Biochemist: Which surface of this flavodoxin-like domain-containing protein does the helical minibinder cover?

Target: MKALVAYFSASGSTGRVARTIAEVTGGELFEIKPETEYKPADLNWNDPKSRSSVEMNDEKSRPAIAGKVEDMARYDTVFVGFPIWWYQAPRIIETFLESYDFAGKTVVPFATSGGSPLGKTESILKKLCPPETKWLPGKRLSSRESAASVHKWIASLGL

Starting binder: DVDELTEEEMKRLMKEYMTKEEEDFFRDQARQYLEAGGYSEEEEKRLKKEKFLEYLEKVKKEKQ

Structural biologist: Mostly loops, where the target presents aromatic Trp45, Trp85, Trp86 and Tyr87 alongside polar patches at Ser11 and from Ser113 to Ser116. All structures and outcomes here are computed, and none is confirmed by experiment.

Biochemist: The binder's Gln32, in helix 2, rests against target Pro83. Does Q32I leave binding intact?

Structural biologist: Yes, predicted binding is essentially untouched. Isoleucine meets target Leu43 and Trp85 instead, apparently an even trade. The starting design remains the current lead.

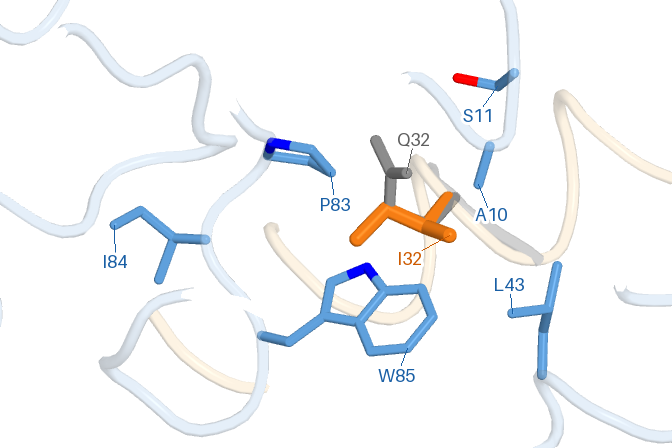
Q32I near target Leu43, Pro83 and Trp85, with the old side chain gray, the new one orange and target residues blue. Dashes in these pictures mark polar contacts in a single prediction; a bond that most other predictions lack is treated as absent in the text.

Biochemist: Lys51, in binder helix 3, touches target Trp45 and hydrogen-bonds through its backbone to Asn46. Would K51W be worth keeping?

Structural biologist: No, predicted binding declines. Tryptophan bonds to target Asn44 and touches Asn46, but binder Phe26, Ala30 and Tyr33 lose Trp45, suggesting that its bulk disturbs their packing.

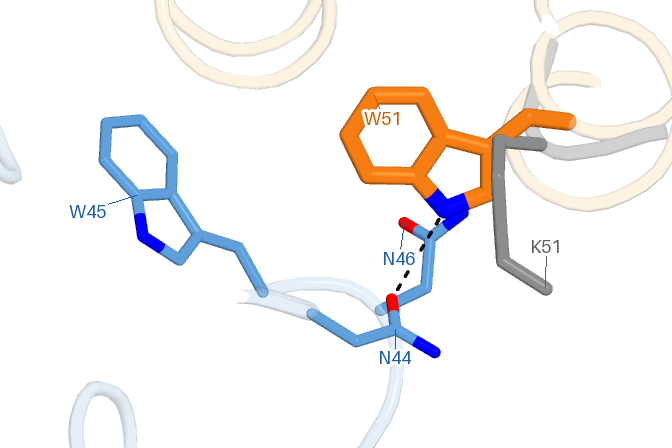
K51W beside target Asn44, Trp45 and Asn46.

Biochemist: In helix 2, binder Glu21 touches target Tyr87 and bonds to it through the backbone, while binder Gln29 contacts Trp45 and Trp86. Is E21Y/Q29L a gain-of-binding mutant?

Structural biologist: No, it is predicted to lose binding heavily. No reliable pose emerges, so I cannot explain the loss or blame either edit.

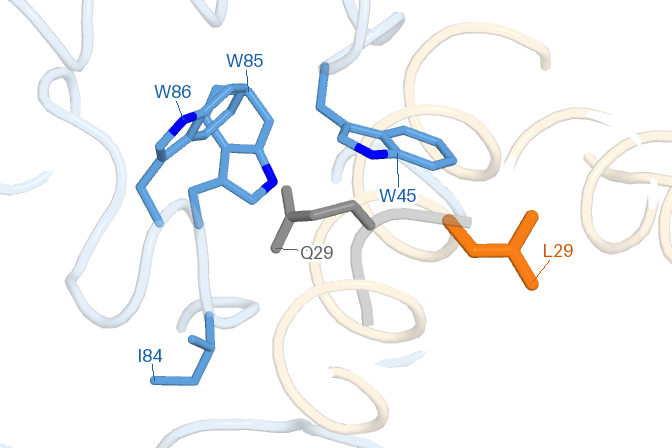
Q29L laid onto the earlier design's pose, near target Trp45 and Trp86.

Biochemist: Binder Glu22, also in helix 2, only grazes target Tyr87. Does binding survive E22D?

Structural biologist: No, predicted binding is severely impaired, and the binder's placement becomes uncertain. Aspartate favors helices less than glutamate, which might matter; the faint contact explains little.

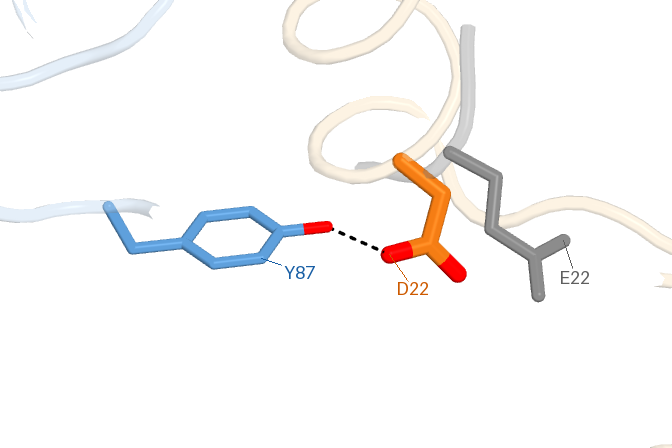
E22D near target Tyr87.

Biochemist: Further along that helix, binder Glu35 hydrogen-bonds to target Ser11 and Ser13. Would E35P be worth adopting?

Structural biologist: No, computed binding falls steeply, with no dependable pose. Proline cannot make those side-chain bonds and probably distorts the helix.

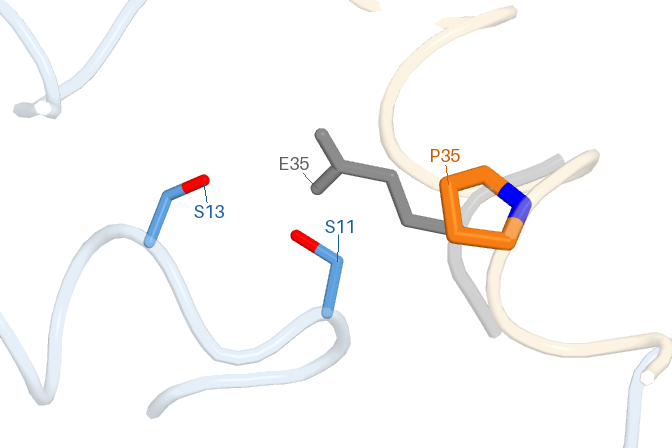
E35P beside target Ser11 and Ser13.

Biochemist: Back at binder Glu21, against target Tyr87, should E21R count as a gain?

Structural biologist: Yes, it gains predicted binding and becomes the current lead. Arginine preserves the packing and backbone bond to Tyr87, and binder Arg27 now reaches target Gly114. A subtle repositioning or the reversed charge may be responsible.

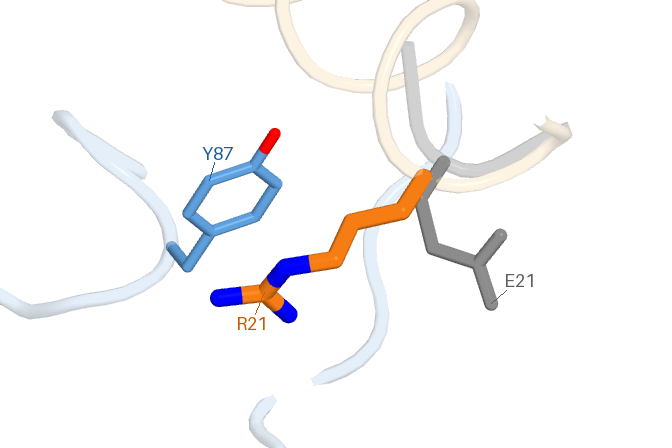
E21R beside target Tyr87.

Biochemist: In this lead, binder Gln32 bonds to target Ser11 and touches Pro83, while binder Tyr33 covers Pro40, Leu43, Asn44 and Trp45. Does Q32M/Y33V leave binding intact?

Structural biologist: No, modelled binding is greatly impaired. Methionine reaches target Leu43, Trp85 and Trp86, but valine scarcely meets Leu43 and Trp45. Losing the broad ring, the serine bond or both could explain it.

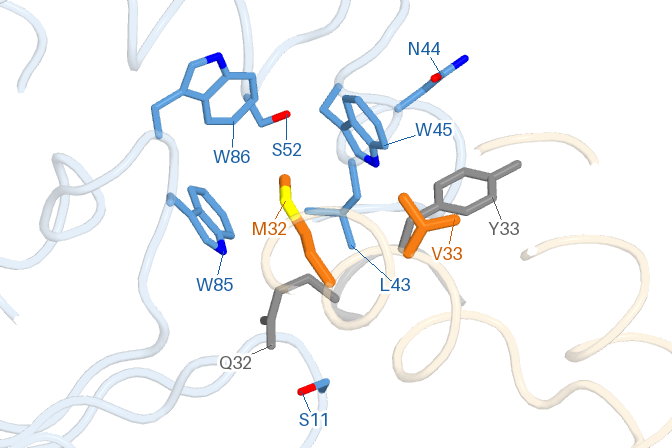
Q32M/Y33V among target Ser11, Leu43, Trp45, Trp85 and Trp86.

Biochemist: Would E22H, replacing the binder glutamate that skims target Tyr87, be worth keeping?

Structural biologist: No, predicted binding drops sharply, leaving no trustworthy pose. Since aspartate also fares badly, negative charge alone seems insufficient; glutamate's length or helix preference may count.

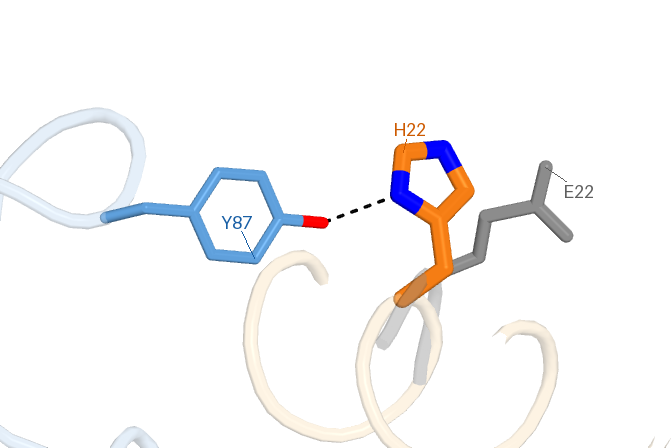
E22H near target Tyr87.

Biochemist: Binder Arg21 contacts target Tyr87, and binder Gln32 contacts Ser11 and Pro83. Is R21F/Q32I a gain-of-binding mutant?

Structural biologist: No, the predicted loss is large and the pose unresolved. Q32I is neutral in the starting design, which casts suspicion on phenylalanine, but the backgrounds differ and R21F is not isolated.

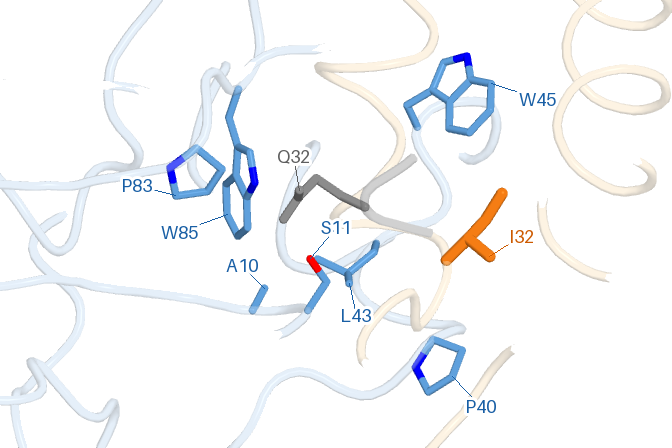
Q32I laid onto the earlier design's pose, near target Ser11, Pro83 and Trp85.

Biochemist: Lys58, in binder helix 3, lightly brushes target Trp45 and Asn46. Does K58Y preserve binding?

Structural biologist: No, it impairs predicted binding. The tyrosine finds no consistent partner, and binder Tyr55 loses target Trp45, so the cost may be indirect.

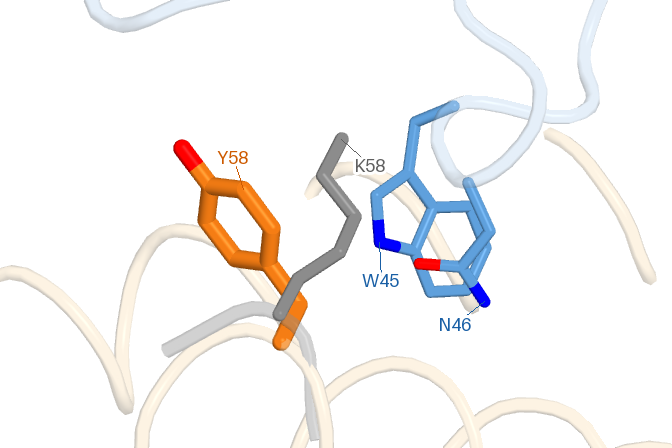
K58Y near target Trp45 and Asn46.

Biochemist: With Arg21 in place, binder Glu22 still hardly reaches target Tyr87. Would E22D be worth adopting here?

Structural biologist: No, computed binding again plunges, without a credible pose. The sensitivity persists beside either neighbor, perhaps reflecting a role within the binder itself.

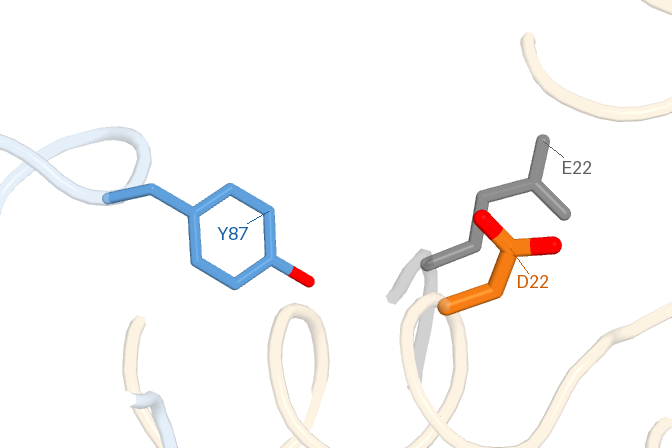
E22D with target Tyr87 alongside.

Biochemist: Binder Asp28, in helix 2, touches target Ile84 and bonds to Ser116 and the backbone of Gly114 and Gly115. Does D28S gain binding?

Structural biologist: No, it loses a great deal in the prediction. Serine still bonds to that loop, and binder Asp24 adds a backbone bond to Ser116, but the Ile84 contact goes. A charged carboxylate probably suits the loop's backbone amides better than a small hydroxyl.

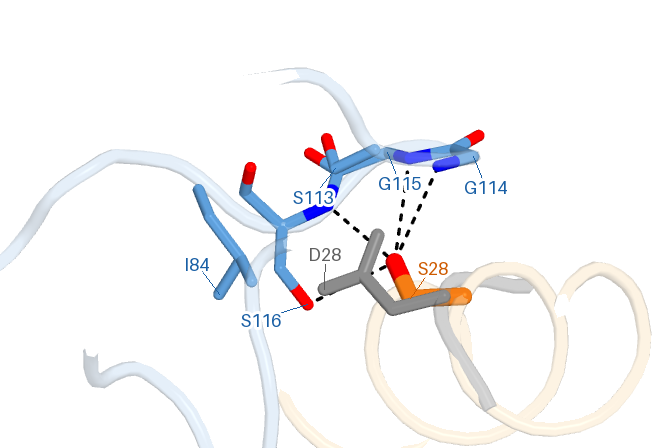
D28S beside target Ile84, Gly114, Gly115 and Ser116.

Biochemist: One turn earlier, binder Phe25 nestles against target Trp45, Trp86 and Tyr87. Does F25H leave binding intact?

Structural biologist: Yes, and predicted binding improves, so it joins E21R in the current lead. Histidine retains Trp86 and Tyr87, while binder Asp28 gains a bond to target Ser116's backbone and binder Gln32 gains one to Trp85. The smaller ring may let the helix settle better.

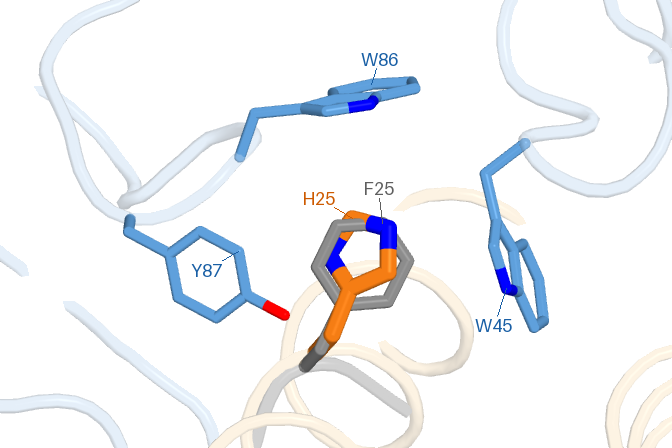
F25H among target Trp45, Trp86 and Tyr87.

Biochemist: Binder Lys51 still lies against target Trp45, its backbone bonded to Asn46. Would K51Q be worth keeping?

Structural biologist: No, modelled binding declines drastically, and no pose is convincing. With tryptophan also unfavorable, lysine's flexible chain or positive charge may matter here.

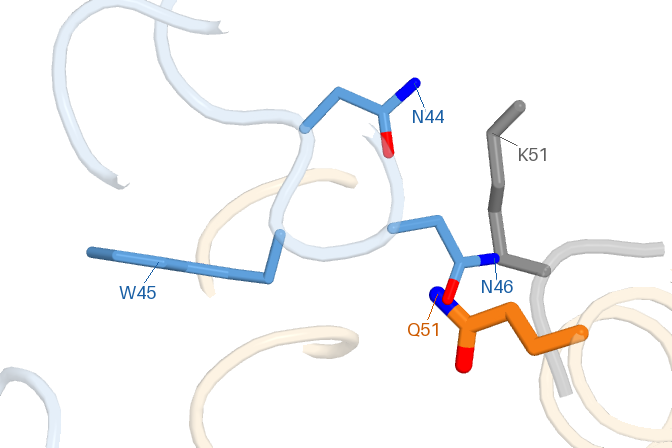
K51Q beside target Asn44, Trp45 and Asn46.

Biochemist: D24N/K51E changes that same lysine and binder Asp24, which meets target Gly115 and Ser116 from helix 2. Is it a gain-of-binding mutant?

Structural biologist: No, predicted binding is far weaker, with the placement unclear. That fits a preference for lysine, although the share due to D24N is unknown.

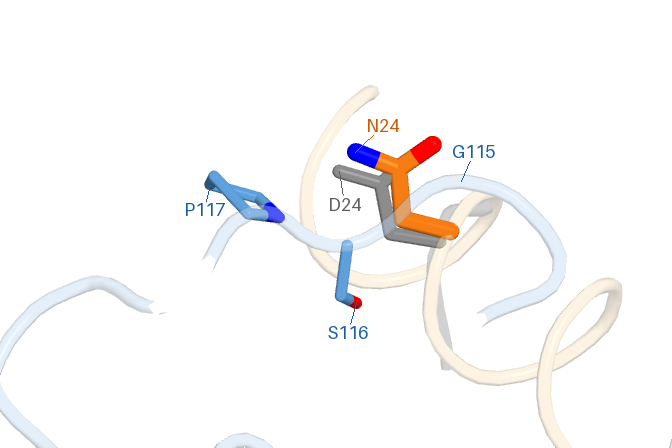
D24N near target Gly115, Ser116 and Pro117.

Biochemist: Binder Gln29 touches target Trp45 and Trp86 and bonds to the latter's backbone; binder Ala30 also touches Trp45. Does Q29M/A30I leave binding intact?

Structural biologist: Yes, and it improves predicted binding, so both edits enter the current lead. Methionine gives up the bond but contacts Trp45, Trp85 and Trp86, while isoleucine stays on Trp45. Binder His25, Ala36 and Lys51 pick up target Trp45, Pro40 and Asn44, respectively, though binder Tyr33 loses Trp45 and binder Glu54 loses its Asn46 bond. Fuller hydrophobic packing plausibly outweighs those losses, but neither edit can be credited alone.

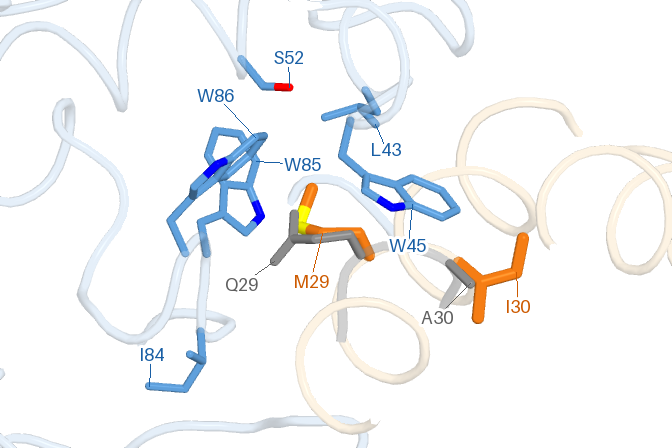
Q29M/A30I among target Trp45, Trp85 and Trp86.

Biochemist: In helix 2, binder Arg21 packs and bonds with target Tyr87, and binder Phe26 leans on Trp45. Would R21E/F26W be worth keeping?

Structural biologist: No, predicted binding declines. Both new residues touch the same partners, but the backbone bond to Tyr87 disappears. Within the binder, Asp24 trades target Gly115 for Tyr87, His25 loses Tyr87, and Asp28 loses its bond to Ser116's backbone, although Tyr33 regains Trp45. Undoing the favorable E21R probably contributes; the effect of F26W is not isolated.

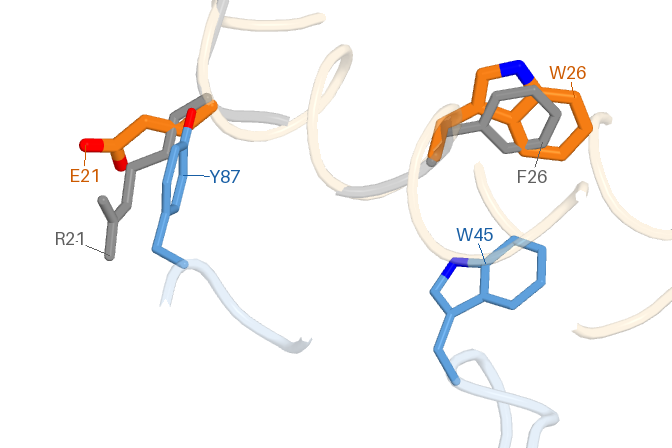
R21E/F26W beside target Trp45 and Tyr87.

Biochemist: Which design comes out best overall?

Structural biologist: The one carrying E21R/F25H/Q29M/A30I. It is predicted to bind far better than the start, with a confidently modelled interface.

Its sequence: DVDELTEEEMKRLMKEYMTKREEDHFRDMIRQYLEAGGYSEEEEKRLKKEKFLEYLEKVKKEKQ

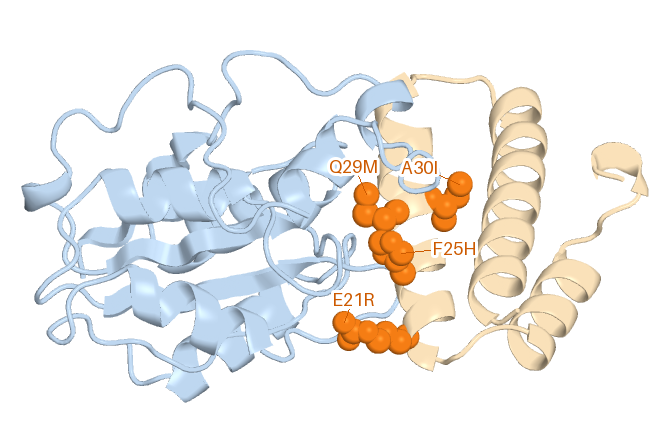
The whole final complex, with the target pale blue, the binder pale orange and side chains differing from the start as orange spheres.

Biochemist: So what does this target want from a binder?

Structural biologist: The predictions favor a helix that packs against the target's aromatic loops between polar anchors. On the binder, that means arginine at 21 against Tyr87, a compact histidine ring at 25, and hydrophobic Phe26, Met29 and Ile30 around Trp45. The anchors are binder carboxylates: Asp28 for the target's Gly114 to Ser116 loop, and Glu35 for Ser11 and Ser13. Binder Gln32 adds hydrogen bonds, Tyr33 covers target Pro40, and Lys51 and Tyr55 meet target Trp45 and Asn46 from helix 3.

The predictions disfavor proline at binder position 35, serine at 28, tyrosine at 58 and the replacements tried for Lys51. Aromatics at 21 and valine at 33 are suspect, though only from paired edits. They also favor keeping Glu22, however little of the target it touches.